# Side-chain swaps at the interface of a nanobody and a NUDIX hydrolase

The target is a NUDIX hydrolase from Actinomycetes: MAESAYPVSIKGVLIREDRVLLVHNERDEWELPGGRIEVGETPEQCVAREIAEETGLPVEVAEILDAWVYHIVVARKDVFIVTYGCTTTSTAVPVLSHEHSRVAEFAEHEIPGLRMPDGYKRSIATWFDRLRASVTAG

The starting binder is a nanobody, numbered sequentially along its chain: EVQLLESGGGEVQPGGSLRLSCAASGFTIYGPMMHWYRQAPGKQREWVSTILLPSIVGYAESVKGRFTISRDNAKNTLYLQMSSLRAEDTAVYYCARFSLVELEVDVWGQGTLVTVKP

The predicted pose of the binder on its target:
């Protein structure tokens, strides 16, 4: 019997100044920054490395948000996605790598209208909700 | 060296206002969750306010509507605007840094005294 496995990508939700950092891919979609986990990395090491490579921004990785299998119909690929909440102390302008066409930051209310997979939208909402919960007295 | 230094304390009449400042050095103030705490003589230190993001702030019920937390990223300074002050607000006020990664306060300031005179 043939053995099967999904490639695994670790993505980060980075929010600074009430805006989430996103990158634009070749499928004309917005996505969370991150990428393929490599042998010998923890998921946290992977997402920090990928975000730094893709945008030049250092991040601190806080907590896992979600995990699912993303069926990329156009690419005929299935990828196992894990998302993490991230923070940064950097005010630097993101420096786009050649792997993506654009990088931008979006306010929470802009997210539902973006051309972006629902799984990433859910992770963004989850991180905002957890951050709000962390500061409330209730 | 990571440090927090509070200032702006002093004596004020009931109903008055003060603005406390907390200057940060050795790190940038907008990444971590930042708190104000206070401690009245003979009492336990109590949480007053938290800022994480400009739209994500929290307040203790006893100060809600009277105190406003903010920060100025260019000056690397945290603020607490206090208004409608009461005798019960008399305390030493501390700013503190909380790490979301380590889930603990890891830097405390030395405090600034606020006295609301009867």
């Amino acid at each position: 019997m043939a053995e099967s496995a999904y490639p695994v990508s670790i993505k980060g939700v980075l929010i600074r100044e009430d805006r989430v950092l996103l990158v634009h891919n070749e499928r004309d979609e917005w996505e969370l920054p991150g990428g393929r986990i490599e042998v010998g990395e923890t998921p946290e090491q992977c997402v920090a490395r990928e975000i730094a490579e893709e945008t030049g921004l250092p991040v601190e990785v806080a907590e896992i948000l979600d995990a699912w299998v993303y069926h990329i119909v156009v690419a005929r690929k299935d990828v196992f996605i894990v998302t993490y909440g991230c923070t940064t102390t950097s005010t630097a302008v993101p420096v786009l790598s050649h792997e993506h066409s654009r990088v931008a930051e979006f306010a929470e209310h802009e997210i539902p209208g973006l051309r972006m997979p629902d799984g990433y939208k859910r992770s963004i909402a989850t991180w905002f909700d957890r951050l709000r919960a962390s500061v409330t007295a209730g | 060296e990571v440090q927090l230094l509070e200032s702006g304390g002093g004596e004020v009449q009931p109903g008055g206002s003060l603005r406390l400042s907390c200057a940060a050095s050795g790190f940038t103030i907008y990444g971590p969750m930042m708190h104000w705490y206070r401690q009245a003589p003979g009492k336990q230190r109590e949480w007053v306010s938290t800022i994480l993001l400009p739209s994500i702030v929290g307040y203790a019920e006893s100060v809600k509507g009277r105190f406003t937390i903010s920060r100025d990223n260019a000056k690397n300074t945290l603020y607490l605007q206090m208004s409608s002050l009461r005798a019960e607000d008399t305390a030493v006020y501390y700013c503190a840094r909380f790490s979301l990664v380590e889930l603990e306060v890891d830097v405390w300031g030395q405090g600034t005294l606020v006295t609301v005179k009867p």

All structures and binding effects described here are computed, not measured.

## CDR2 and the neighbouring binder loops

The first mutant is L53S/S55N. In CDR2, L53 rests against target I15, while S55 hydrogen-bonds to target D18. In short, binding is likely unchanged, and the starting binder remains the template, the design on which new mutants are built. S53 meets target E17 and hydrogen-bonds to D18, and N55 keeps the bonds to D18. The new polar contact may offset the lost packing against target I15.

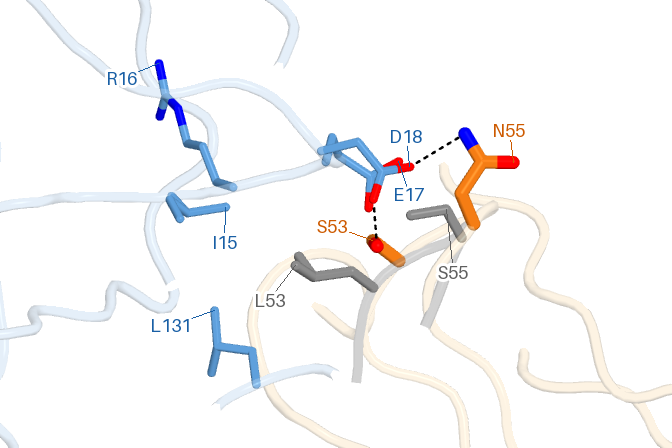
L53S/S55N near target I15, E17 and D18, with old side chains gray, new ones orange and target residues blue. Each close-up shows one of several predicted models, with close polar atoms joined by dashes; the text counts only contacts that most of the models share.

Y30N/I56L alters a CDR1 tyrosine lying against target loop residues S90 and T91, and a CDR2 isoleucine contacting target helix residues L131, R132 and V135. According to the structural model, binding is about the same, and the template stays. L56 keeps the helix contacts, as expected of a similar aliphatic residue. N30 only grazes the target, suggesting that the ring is dispensable.

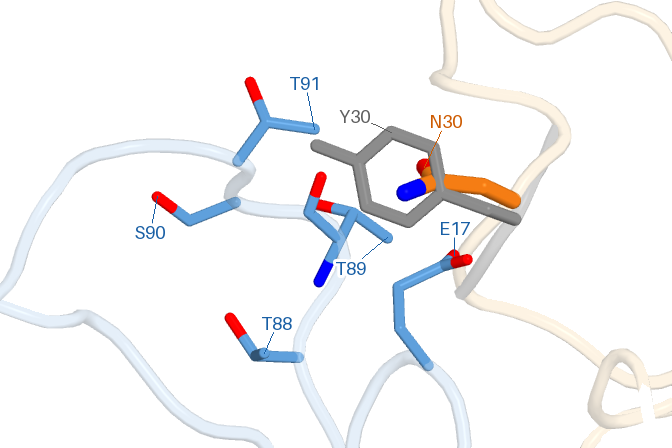
Y30N beside target E17, T89, S90 and T91.

G58L adds a side chain to a CDR2 glycine that just reaches target V135. Introduced into the binder, it severely compromises predicted affinity and is dropped. No reliable bound arrangement emerges. Leucine may not fit here, or the backbone may need glycine's flexibility.

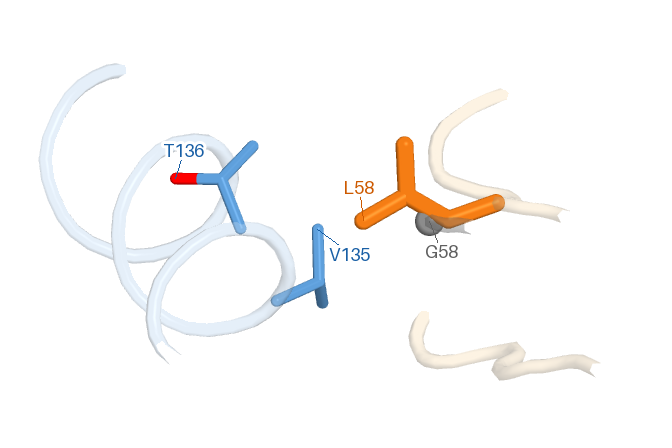
G58L near target V135 and T136.

I56F/L100S changes the isoleucine on target L131, R132 and V135, together with a CDR3 leucine that brushes target A62, T87 and L131. With these swaps, the complex is expected to form far less readily, and neither is kept. The binder's placement becomes uncertain. Crowding by phenylalanine and loss of nonpolar surface at position 100 are both plausible, but cannot be separated.

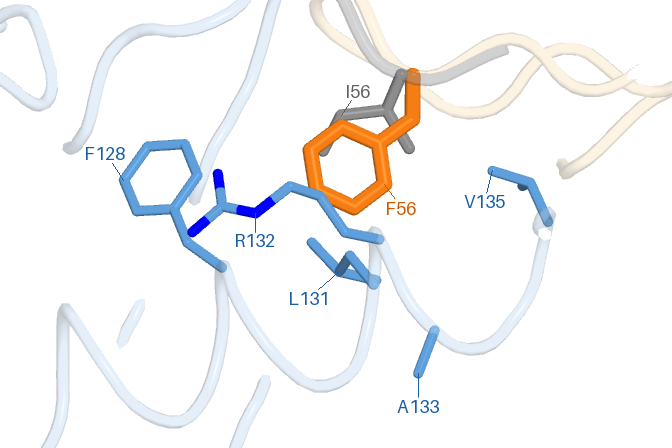
I56F laid onto the template's pose, near target L131, R132 and V135.

V57I enlarges a CDR2 residue in marginal contact with target V135. It likely favors complex formation, and the mutant becomes the template. I57 itself still only skims that valine. Elsewhere, binder L100 settles against target L131, and binder T28 trades its hydrogen bond to target T89 for packing. Binder N73 and V101 lose their contacts with target E17 and E60, respectively. These mixed shifts do not clearly explain the gain.

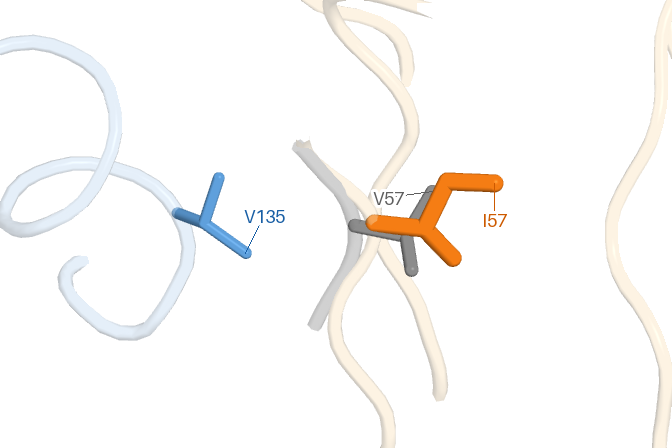
V57I beside target V135.

## CDR2 at target residues I15 to D18

L53K puts a positive charge where the template's leucine lies against target strand residues I15 and R16. In brief, binding is likely much worse, so leucine stays. The model finds no dependable complex. Lysine may be poorly accommodated beside a nonpolar isoleucine and a like-charged arginine.

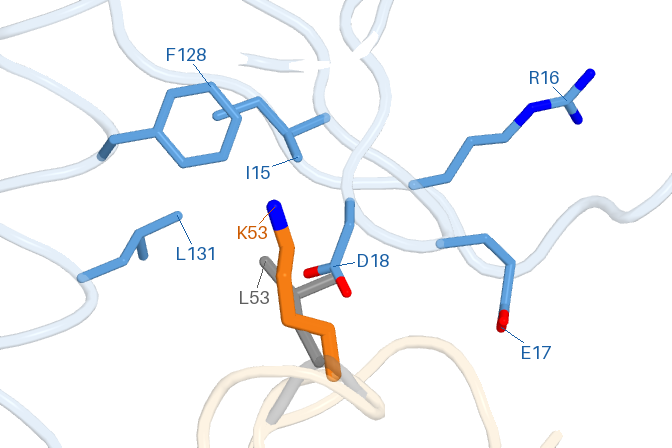
L53K overlaid on the template's pose, near target I15, R16 and D18.

L53D places the opposite charge at the same contact with target I15 and R16. The model predicts a large decrease in binding, and the swap is discarded. Again the binding mode is unresolved. Since both charges fare badly, the cost of partly burying a charge is a more plausible cause than its sign.

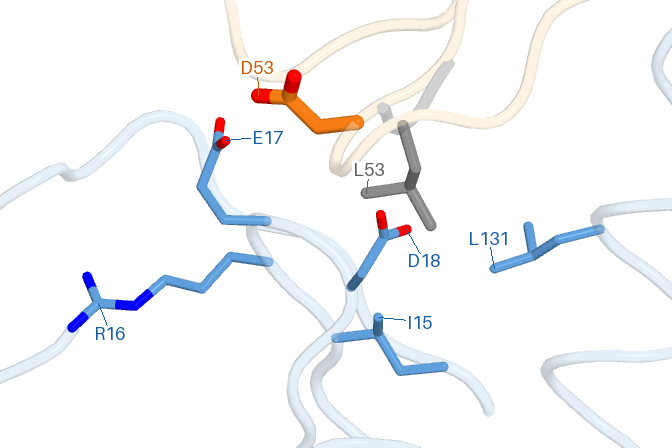
L53D in the template's pose, with target I15, R16, E17 and D18.

S55L replaces the serine that hydrogen-bonds to target D18. The resulting affinity is predicted to be greatly compromised, and serine is retained. No trustworthy contacts can be assigned, but leucine's side chain cannot donate a hydrogen bond and may crowd the aspartate.

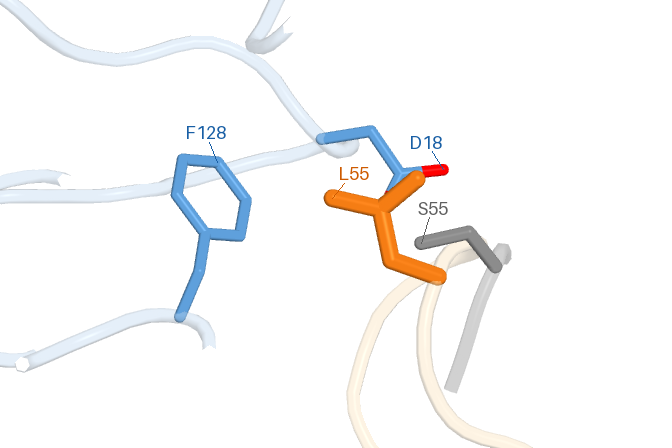
S55L laid onto the template's pose, near target D18 and F128.

## CDR2 and CDR3 at the target helix

L52I/L100W changes two leucines that both touch target L131. If the binder takes both swaps, its complex is predicted to form more readily, and they join V57I in the template. I52 now reaches target V135 as well as L131. W100 spans target strand residues E60 and A62 and helix residues W127 and L131. The broad indole probably covers surface that leucine cannot, although neither swap can be credited alone.

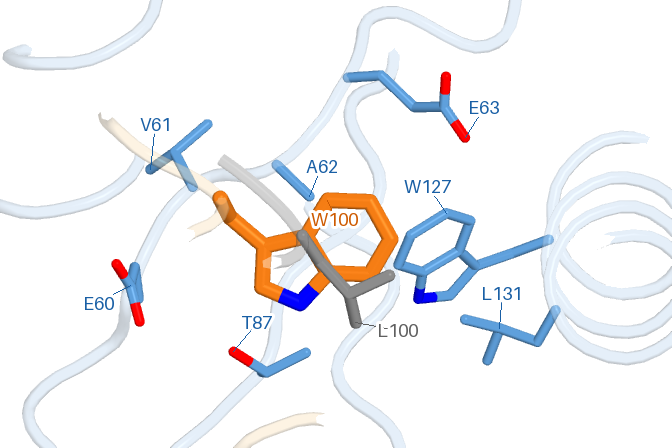
L100W among target E60, A62, W127 and L131.

I52S/W100I shrinks both residues: the isoleucine on target L131 and V135, and the tryptophan bridging strand and helix. The pair likely disfavors complex formation strongly, and the template is unchanged. The mutant has no well-defined position on the target. Loss of nonpolar coverage around target L131 is a reasonable explanation, with each swap's share unknown.

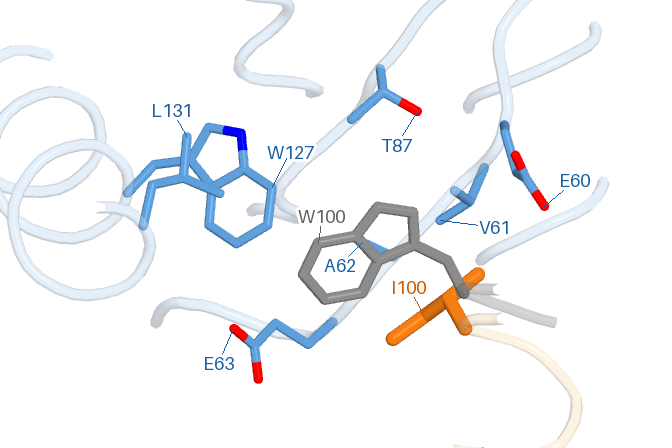
W100I overlaid on the template's pose, near target E60, A62, W127 and L131.

## CDR1 and CDR2 along the target loops

Y30F removes the hydroxyl from a ring that, in this template, contacts target E17, T89, S90 and T91. Put briefly, there is likely no change in binding, and tyrosine stays. F30 lies against target R16, E17, T89 and T91, so the hydroxyl appears to add little.

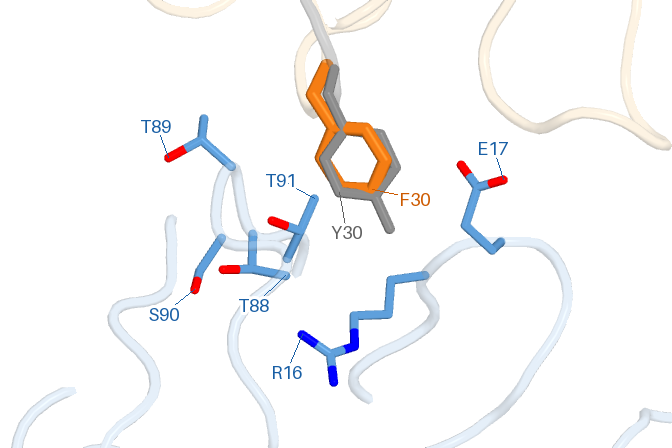
Y30F near target R16, E17, T89 and T91.

L53F introduces a ring where leucine meets target I15 and R16. In the structural model, binding decreases sharply, and the swap is not kept. F53 retains target I15, loses R16 and reaches D18 and L131. The contacts alone do not explain so large a penalty, though a rigid ring may fit the site poorly.

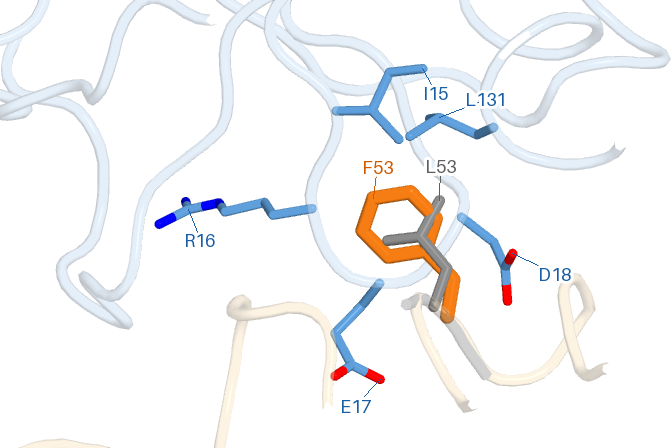
L53F among target I15, R16, D18 and L131.

Y30T puts a small polar residue in place of the ring on target E17, T89, S90 and T91. Predicted affinity is roughly conserved, and the template stands. T30 makes only glancing contact with target E17 and T89, again suggesting that packing here contributes little.

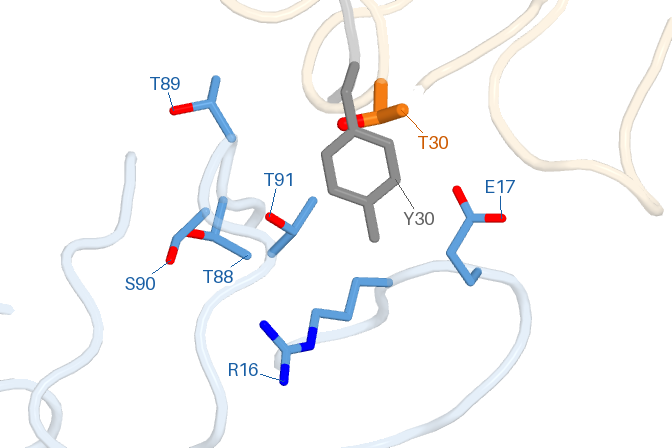
Y30T beside target E17, T89, S90 and T91.

L53Y sets a hydroxyl-bearing ring at leucine's contact with target I15 and R16. After this swap, the complex is expected to form much less readily, so leucine remains. No credible docked arrangement results. Together with L53F, this suggests that the site has little room for an aromatic side chain.

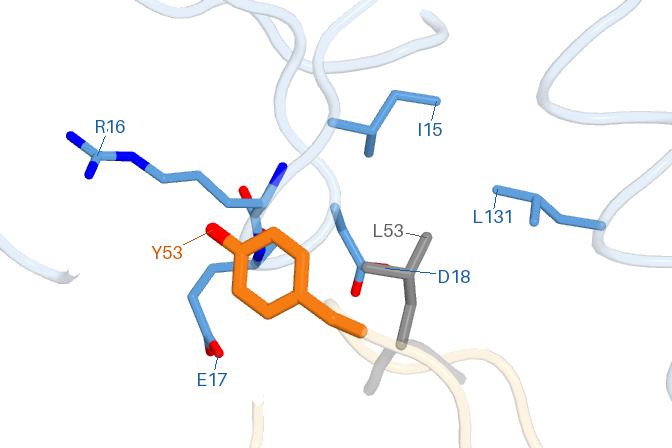
L53Y in the template's pose, near target I15, R16, D18 and L131.

S55N, now on its own, lengthens the side chain bonded to target D18. It likely disfavors complex formation by a wide margin and is set aside. Yet N55 keeps the hydrogen bonds and adds packing against target D18, while binder Y30 and N73 gain bonds to target E17. These contacts do not account for the result. The earlier tolerance of S55N may reflect room made by L53S, or the different template.

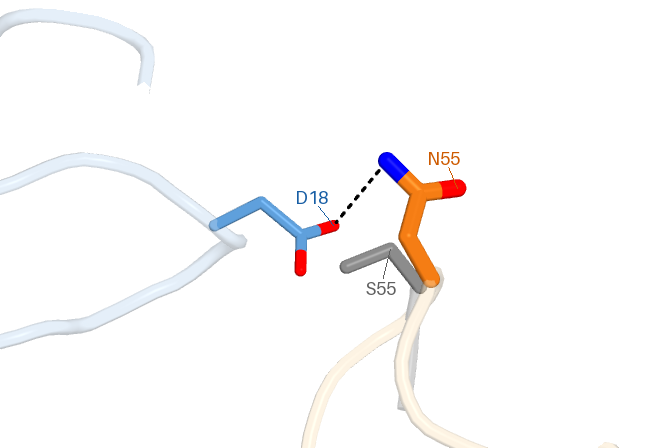
S55N beside target D18.

P32I replaces a CDR1 proline resting against target T89. The short version is that binding is likely better, and the swap enters the template. I32 contacts the same threonine, while binder W100 gains contact with target E63. Removing proline's backbone constraint may let the neighbouring loops settle more favorably.

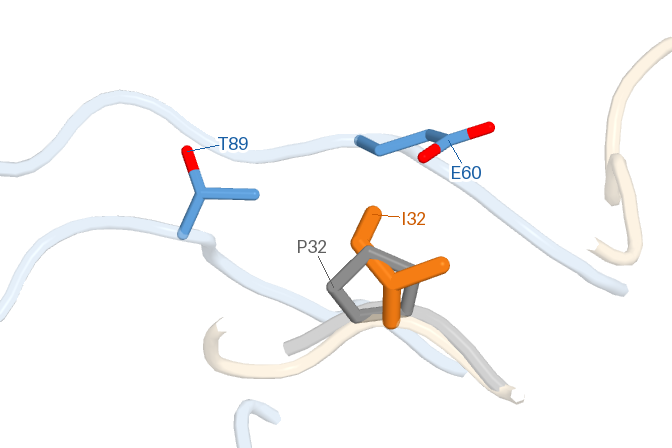
P32I near target E60 and T89.

## The whole interface

The best design of the series carries P32I/L52I/V57I/L100W. It is predicted to bind far better than the starting nanobody, and its interface is modelled with confidence.

Its sequence is: EVQLLESGGGEVQPGGSLRLSCAASGFTIYGIMMHWYRQAPGKQREWVSTIILPSIIGYAESVKGRFTISRDNAKNTLYLQMSSLRAEDTAVYYCARFSWVELEVDVWGQGTLVTVKP

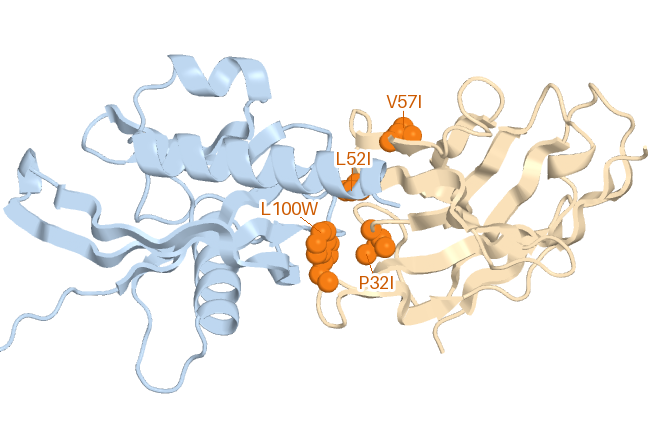
The final complex, with the target pale blue, the binder pale orange and side chains that differ from the start as orange spheres.

The predictions favor nonpolar coverage of the target helix around L131 and V135, supplied by binder W47, T50, I52, I56 and W100. Isoleucine at 52 and tryptophan at 100 are favored as a pair, with the indole extending to target A62 and E63. Position 56 appears to accept either isoleucine or leucine. Isoleucine is also preferred at binder positions 32 and 57, perhaps through indirect effects.

Beside target I15 to D18, the predictions favor leucine at binder position 53 and a small hydrogen-bonding serine at 55. Serine at 53 with asparagine at 55 is tolerated in the starting binder, without predicted benefit. Binder position 30 is permissive, accepting aromatic or small polar residues.

In the binder, the predictions argue against charged or aromatic residues at 53, leucine or an unaccompanied asparagine swap at 55, and leucine in place of G58. They also disfavor the pairs I56F/L100S and I52S/W100I, both of which reshape the nonpolar surface facing the target helix.